# Sequence changes in a nanobody directed at an SMI1/KNR4 family protein

The target was an SMI1/KNR4 family protein from Gammaproteobacteria; the sequence used may be a single domain of it. The binder was a nanobody of 112 residues. Residues in both chains are numbered sequentially along the sequences shown, not by an antibody scheme.

Target sequence: MKNIIQLWEDNLLPIKDAIYFSNGRSFLCKIMDYPTLHIERNGEFDFSAFYEKNKDEVTDIDKFREIKLANNCYCCVGEGSYGSEGFVAYLDENKNLVWVLYSEESNPFINVSEYIPDIIIVESSSNIRLKININNPMDLELVV

Starting nanobody sequence: EVQLVESGGGLVQAGGSLRLSCVASGITVEENALAWYRQPPGNERDWVATIDGDDTYYADSVKGRFTVSRDNAKNTLYLQMNSLEPEDTATYYCWDPATFIWGQGTLVTVSS

Co-folded model of the target and the binder:
Amino acid sequence: MKNIIQLWEDNLLPIKDAIYFSNGRSFLCKIMDYPTLHIERNGEFDFSAFYEKNKDEVTDIDKFREIKLANNCYCCVGEGSYGSEGFVAYLDENKNLVWVLYSEESNPFINVSEYIPDIIIVESSSNIRLKININNPMDLELVV
Amino acid sequence: EVQLVESGGGLVQAGGSLRLSCVASGITVEENALAWYRQPPGNERDWVATIDGDDTYYADSVKGRFTVSRDNAKNTLYLQMNSLEPEDTATYYCWDPATFIWGQGTLVTVSS
Repeated sequence: MKNIIQLWEDNLLPIKDAIYFSNGRSFLCKIMDYPTLHIERNGEFDFSAFYEKNKDEVTDIDKFREIKLANNCYCCVGEGSYGSEGFVAYLDENKNLVWVLYSEESNPFINVSEYIPDIIIVESSSNIRLKININNPMDLELVV
Repeated sequence: EVQLVESGGGLVQAGGSLRLSCVASGITVEENALAWYRQPPGNERDWVATIDGDDTYYADSVKGRFTVSRDNAKNTLYLQMNSLEPEDTATYYCWDPATFIWGQGTLVTVSS
């Protein structure tokens, strides 16, 4: 059974809108465009149980941009195999995965910049912009 | 349409001072967070400073030497750079986080 770290190392992500942590915890997080652009958070889910039932629900990723942060860690953004997918990853000083946000319908994330220490802004090709605290990504917000 | 135009770059000797300007249009500097970045020759862009409301934030490498401020009447963001060092040599950019728009940049060269 693969965990999120093994998938990431294989250039894969699960096709399920969530934030996946390297400690194995995973939290539902979906960017919704109806009735207006907003974020739904629906709690923790069991990644192992999901993956056992859905082993083929993975996407190959392409990394578009990686930046080094003021804390000497890294952020990486990109897309999946299907043109509507996007991801945002936070990596430690050795570029090991700490967490990754996957979205099936954000479109590719193409830009990332540090706003202030520990806060990044990311932008998708469809101009979805997220403000993310790298130490608490569950509190991410849309930038309007 | 948001536009940011930097100016004030030039050649300065180490230990000197320089003030950069970023004139905004399409947004107000009073109501919007804005940031300064710099790109040393052959390197990636590095964050320098952010102003957000009454709060200012600085990279460790410039803290105490650089000051970000604004003039609301001129819709202009400033970066006051003191005690310049050769490693401050870079193209300096103004950035609007809300729209992900960058200016064209202004070159600062610090000679030893």

Every structure here was computed, and every binding outcome is a prediction resting on a modelled interface, not a measurement.

In the starting model, the nanobody sat against a target strand running from Asn111 to Ile116, with Pro117 and the neighbouring residues Ile121, Glu123 and Arg129 also in reach. In CDR3, Phe100 lay against Asn111, Val112, Ser113, Ile121, Val122 and Glu123, Trp95 against Ser113 and Ile121, and Pro97 against Tyr115, while the backbone of Ala98 hydrogen-bonded to Arg129. In CDR2, Asp52 hydrogen-bonded to Tyr115, Tyr57 packed against Ile116, and Thr50 touched Ile116 and hydrogen-bonded to the backbone of Tyr115. Ala33 in CDR1 rested on Tyr115. From the framework, Tyr37 and Trp47 hydrogen-bonded to the backbone of Glu114 and Tyr115 respectively, and Trp47 also packed on Ile116 and Pro117. This design was the first baseline.

## 1. Leu34Met and Ala98Tyr

The predicted outcome of Leu34Met in CDR1 together with Ala98Tyr in CDR3 was a large loss of binding to the target. Leu34 had made no lasting contact with the target, whereas Ala98 had hydrogen-bonded to Arg129 through its backbone. The mutant had no reliable modelled placement. The much bulkier Tyr98 may have crowded the site, but the pair was not separated. The baseline was kept.

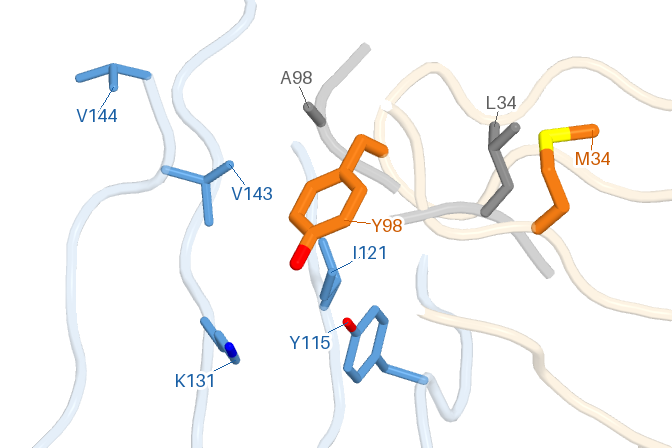
Close-up of Ala98Tyr and Leu34Met, with the old side chains in gray, the new ones in orange and target residues, including Tyr115 and Ile121, in blue. These views use one predicted model apiece and draw its polar contacts as dashes; the text goes by what most predictions agree on, which may be fewer bonds.

## 2. Asp52Leu and Tyr57Phe

As a result of Asp52Leu and Tyr57Phe, both in CDR2, affinity toward the target was predicted to be lost, and by a wide margin. Asp52 had hydrogen-bonded to target Tyr115, and Tyr57 had packed on Ile116. Neither contact could be traced in the mutant, whose pose was unreliable. Leucine cannot replace aspartate's side-chain hydrogen bond, which may have contributed; the share of each replacement is unknown. The baseline stood.

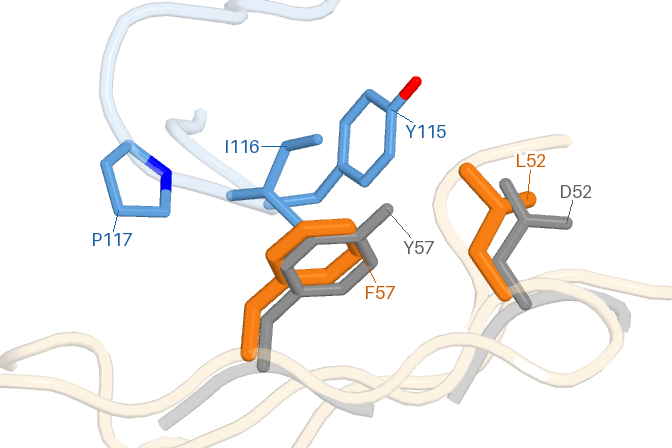
Close-up of Tyr57Phe and Asp52Leu, with target residues Tyr115, Ile116 and Pro117 drawn.

## 3. Pro97Ile and Phe100Trp

Relative to the baseline, Pro97Ile and Phe100Trp, both in CDR3, made the nanobody a far poorer predicted binder of the target. Pro97 had rested on Tyr115, and Phe100 had touched a run of residues from Asn111 to Ser113 and from Ile121 to Glu123. The model gave the mutant no dependable position. Tryptophan is larger than phenylalanine and may not have fitted, though Pro97Ile could equally have been responsible. Neither replacement was carried forward.

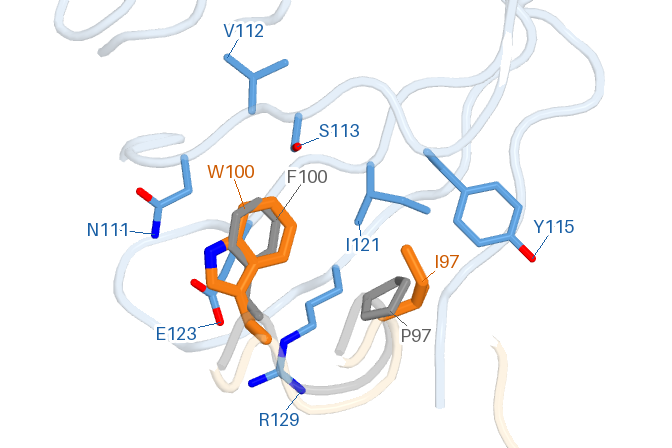
Close-up of Phe100Trp and Pro97Ile, with target residues including Ser113, Tyr115 and Ile121 drawn.

## 4. Pro97Gly and Phe100Asp

The predicted outcome of Pro97Gly with Phe100Asp, again in CDR3, was a large loss of binding to the target. The same two baseline contacts were at stake: Pro97 on Tyr115, and Phe100 across both target segments. No trustworthy pose emerged for the mutant. Aspartate would have put a negative charge near target Glu123 in place of an apolar ring, a likely penalty, although the glycine change was not tested apart from it. The baseline was unchanged.

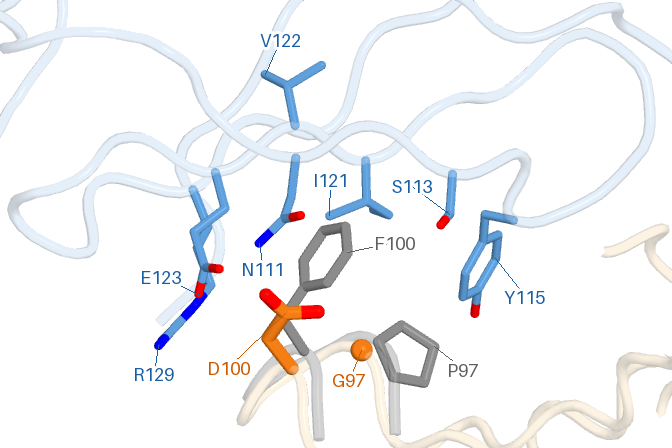
Close-up of Phe100Asp and Pro97Gly, the variant laid onto the earlier design's pose, with target residues including Ile121 and Glu123 drawn.

## 5. Asp52Gly and Thr99Gly

As a result of Asp52Gly in CDR2 and Thr99Gly in CDR3, affinity toward the target was predicted to be gained, by a clear margin. Asp52 gave up its hydrogen bond to Tyr115, and Thr99 only marginal contact with Glu123 and Arg129; neither glycine touched the target steadily. The pose shifted. Trp47 now reached Ala70, Tyr57 reached Pro117, and the backbone of Pro97 hydrogen-bonded to Ser113. In exchange, the hydrogen bonds from Tyr37 and Thr50 disappeared, as did the packing of Trp95 on Ile121. The new contacts may have outweighed the lost ones, but the credit cannot be divided between the two replacements. Both were carried forward in the new baseline.

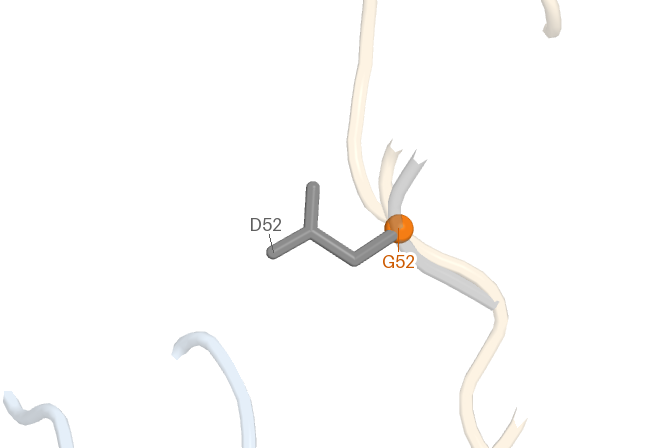
Close-up of Asp52Gly, the old binder laid onto the new pose, with no target residue close enough to be drawn.

## 6. Gly53Asp

Relative to the baseline, Gly53Asp in CDR2 made the nanobody an equivalent predicted binder of the target. Gly53 had no steady contact with the target, and Asp53 came only marginally close to Tyr115. So slight a contact probably added little. The baseline kept Gly53.

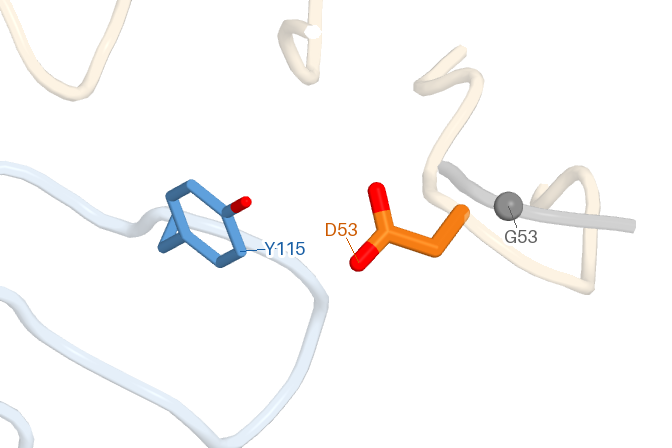
Close-up of Gly53Asp, with target residue Tyr115 drawn.

## 7. Thr50Leu

The predicted outcome of Thr50Leu in CDR2 was a large loss of binding to the target. In the baseline, Thr50 packed on Ile116, an apolar neighbour that leucine might have been expected to suit. Yet the mutant had no settled pose. Leucine's greater bulk is a possible cause, but the contacts do not establish it. Thr50 was retained.

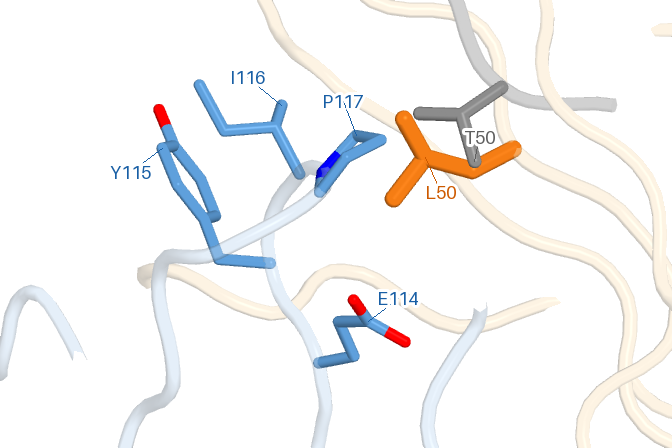
Close-up of Thr50Leu, with target residues Glu114, Tyr115, Ile116 and Pro117 drawn.

## 8. Thr56Leu and Ala98Tyr

As a result of Thr56Leu in CDR2 and Ala98Tyr in CDR3, affinity toward the target was predicted to be lost, heavily. Thr56 had no steady target contact. Ala98 packed on Tyr115 and hydrogen-bonded through its backbone to Arg129, but the model could not place the mutant with confidence. Crowding by the larger Tyr98 is again plausible, with Thr56Leu an unresolved contributor. The baseline remained.

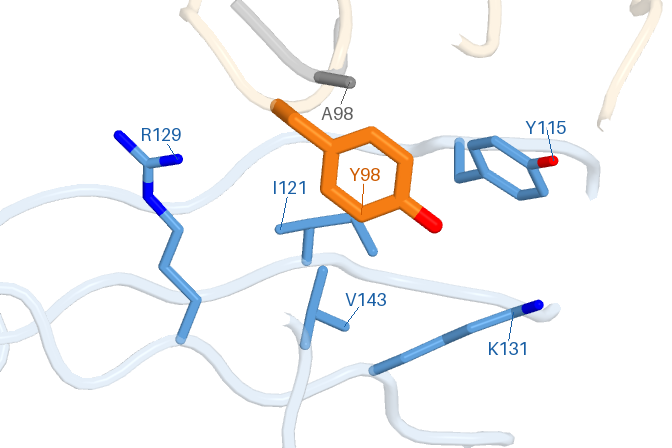
Close-up of Ala98Tyr, with target residues including Tyr115 and Arg129 drawn.

## 9. Phe100Tyr

Relative to the baseline, Phe100Tyr in CDR3 made the nanobody a far poorer predicted binder of the target. Phe100 packed against Asn111, Val112, Ser113, Ile121 and Glu123. Tyrosine keeps the aromatic ring and adds one polar hydroxyl, yet the mutant's pose was no longer credible. The site may poorly tolerate that added polar group. Phe100 stayed.

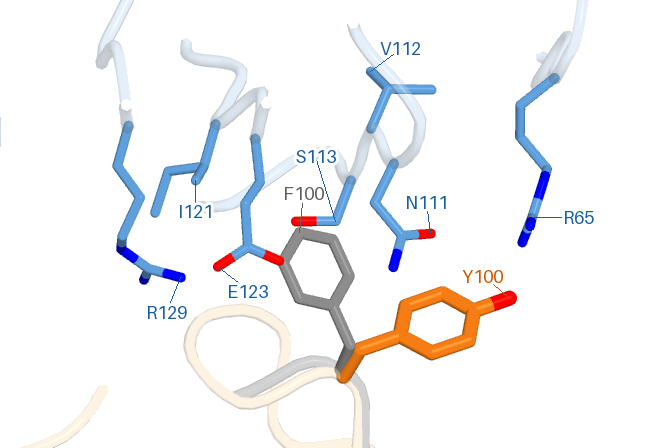
Close-up of Phe100Tyr, the variant laid onto the earlier design's pose, with target residues including Val112 and Ile121 drawn.

## 10. Val29Ile and Ala98Tyr

The predicted outcome of Val29Ile in CDR1 with Ala98Tyr in CDR3 was a large loss of binding to the target. Val29 made no steady contact, while Ala98 held its places on Tyr115 and, through its backbone, Arg129. The mutant's position could not be modelled reliably. The size of Tyr98 may be to blame, but this pair alone does not prove it. The baseline was kept.

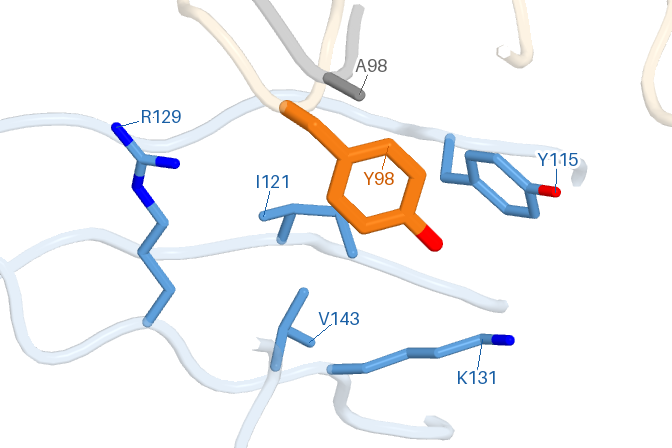
Close-up of Ala98Tyr, with target residues including Tyr115 and Ile121 drawn.

## 11. Gly53Asp and Ala98Tyr

As a result of Gly53Asp in CDR2 and Ala98Tyr in CDR3, affinity toward the target was predicted to be lost, again by a wide margin. Ala98 had its contacts with Tyr115 and Arg129 to lose; Gly53 had none that were steady. The modelled placement was unreliable. Because Gly53Asp alone had been neutral against this same baseline, the bulky Tyr98 was the likelier source of the loss, unless the two replacements interfered with each other. Neither was adopted.

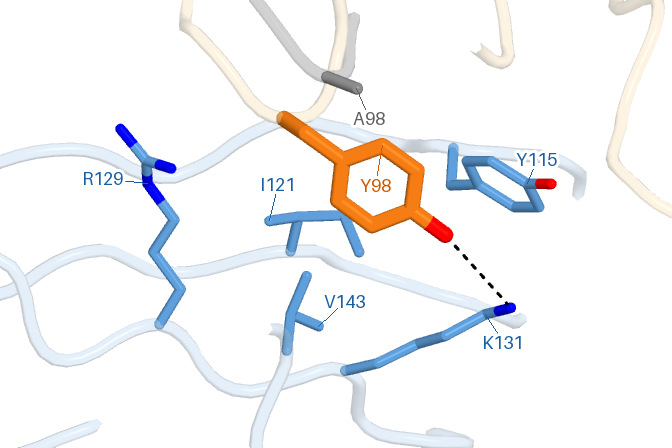
Close-up of Ala98Tyr, with target residues including Tyr115 and Arg129 drawn.

## 12. Tyr57Asp

Relative to the baseline, Tyr57Asp in CDR2 made the nanobody a far poorer predicted binder of the target. Tyr57 packed on Ile116 and Pro117, both apolar. Aspartate is smaller and charged, so it probably could not replace that packing, and the mutant had no convincing pose. Tyr57 was retained.

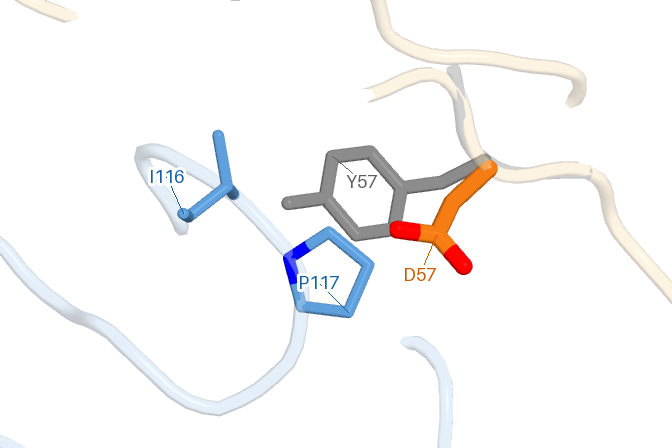
Close-up of Tyr57Asp, the variant laid onto the earlier design's pose, with target residues Ile116 and Pro117 drawn.

## 13. Trp95Gln and Phe100Glu

The predicted outcome of Trp95Gln and Phe100Glu, both in CDR3, was a large loss of binding to the target. Trp95 made only marginal contact with Ser113, whereas Phe100 packed broadly from Asn111 to Glu123. The mutant could not be placed dependably. A second negative charge near Glu123 was probably unfavourable, though the effect of Trp95Gln was not isolated. The baseline stood.

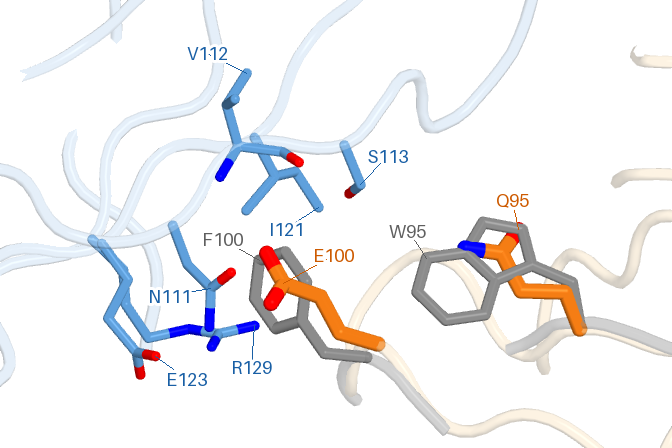
Close-up of Phe100Glu and Trp95Gln, the variant laid onto the earlier design's pose, with target residues including Ser113 and Glu123 drawn.

## 14. Phe100Leu

As a result of Phe100Leu in CDR3, affinity toward the target was predicted to be lost, by a large margin. Phe100 had the same broad packing as before. Leucine is apolar too, but it is smaller and lacks an aromatic ring, which may have left the contact incomplete. The model found no firm pose, and Phe100 was kept.

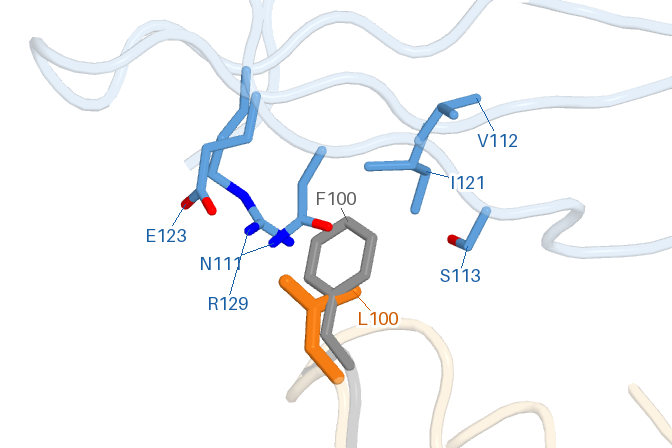
Close-up of Phe100Leu, the variant laid onto the earlier design's pose, with target residues including Val112 and Ile121 drawn.

## 15. Ala33Thr and Tyr57Gln

Relative to the baseline, Ala33Thr in CDR1 and Tyr57Gln in CDR2 made the nanobody a far poorer predicted binder of the target. Ala33 packed on Tyr115, and Tyr57 on Ile116 and Pro117. With the mutant's pose unreliable, neither contact could be confirmed. Glutamine is polar and has no ring to set against the apolar pair, a probable handicap, but Ala33Thr may have contributed. The baseline was unchanged.

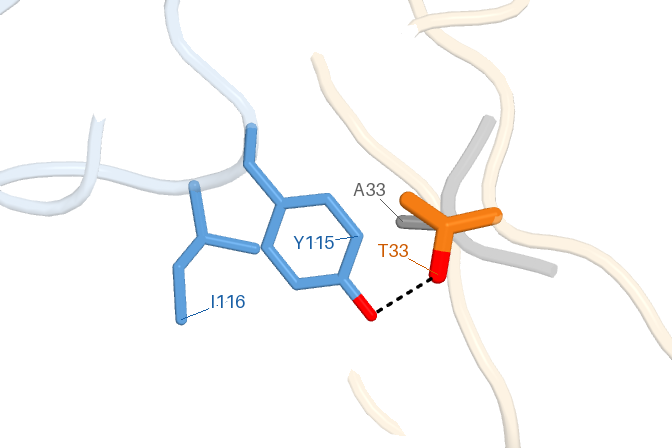
Close-up of Ala33Thr, with target residues Tyr115 and Ile116 drawn.

## 16. Ala33Val and Tyr57Asn

The predicted outcome of Ala33Val in CDR1 and Tyr57Asn in CDR2 was a large loss of binding to the target. The contacts at risk were again those of Ala33 with Tyr115 and of Tyr57 with Ile116 and Pro117. No stable placement was modelled. Asparagine, small and polar, was probably a poor substitute for the tyrosine ring, though the part played by Val33 is unknown. Both original residues stayed.

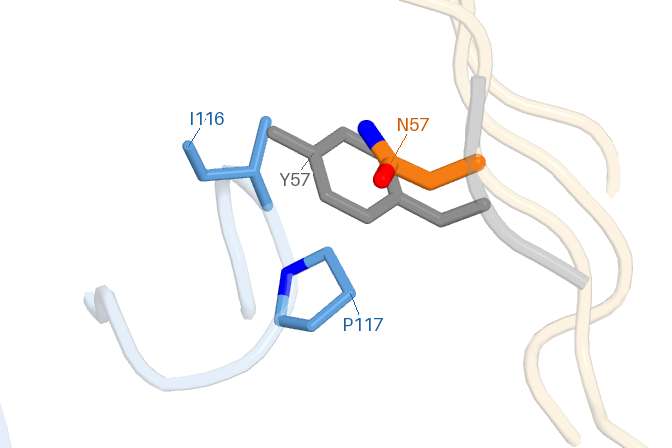
Close-up of Tyr57Asn, with target residues Ile116 and Pro117 drawn.

## 17. Gly52Leu

As a result of Gly52Leu in CDR2, affinity toward the target was predicted to be gained, by a large margin. Gly52 had made no steady contact, while Leu52 packed on Tyr115 and Ile116. Its apolar side chain probably suited that surface, which glycine had left uncovered. The replacement was carried forward.

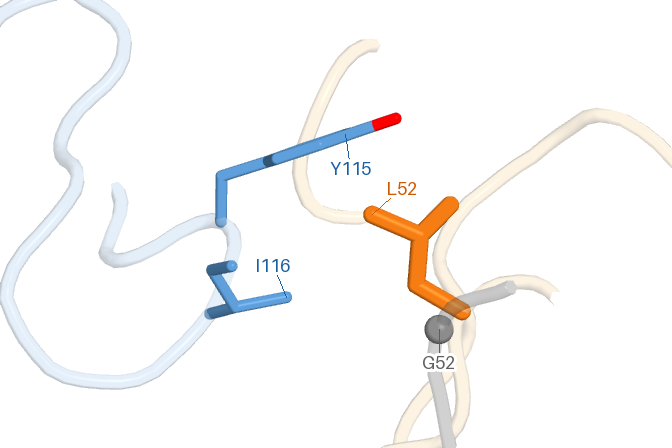
Close-up of Gly52Leu, with target residues Tyr115 and Ile116 drawn.

## Final design and what the target favors

The mutant carrying Gly52Leu was the best overall. It differed from the starting nanobody by Asp52Leu and Thr99Gly, and was predicted to bind far better.

Final nanobody sequence: EVQLVESGGGLVQAGGSLRLSCVASGITVEENALAWYRQPPGNERDWVATILGDDTYYADSVKGRFTVSRDNAKNTLYLQMNSLEPEDTATYYCWDPAGFIWGQGTLVTVSS

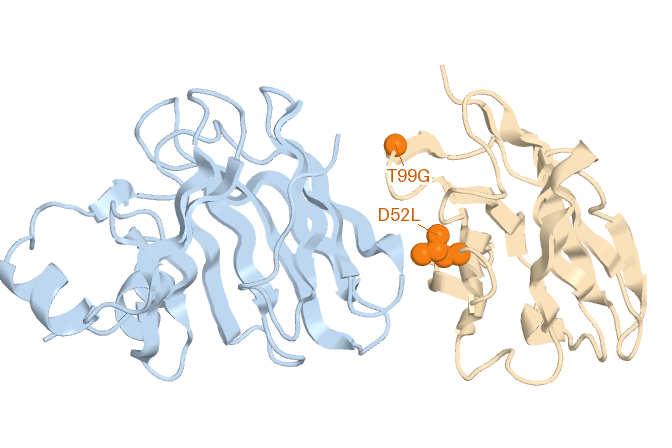
The whole final complex, with the target in pale blue, the binder in pale orange and the side chains that differ from the start as orange spheres.

The predictions favored an apolar, partly aromatic binder surface against the target's Asn111–Pro117 stretch. Position 100 carried the broadest contact and wanted phenylalanine: tyrosine and leucine each failed alone, and tryptophan, aspartate and glutamate failed in pairs. Position 57 favored tyrosine against Ile116 and Pro117. Aspartate was costly there by itself, while phenylalanine, glutamine and asparagine were tried only alongside other changes.

Position 52 favored leucine over glycine once Thr99Gly was in place. The earlier failure of Asp52Leu with Tyr57Phe, in the starting background, shows that this preference may depend on its surroundings. Position 50 favored threonine over leucine, so added apolar bulk was not welcome everywhere.

Small residues appeared to suit positions 33 and 98, beside Tyr115, but every replacement there was made in company. The case is stronger at 98, where tyrosine failed with four different partners. Pro97 and Trp95 are best kept, though neither was tested alone. Position 53 tolerated aspartate without benefit. On these predictions, a binder should avoid acidic groups at positions 57 and 100 and a bulky side chain at 98.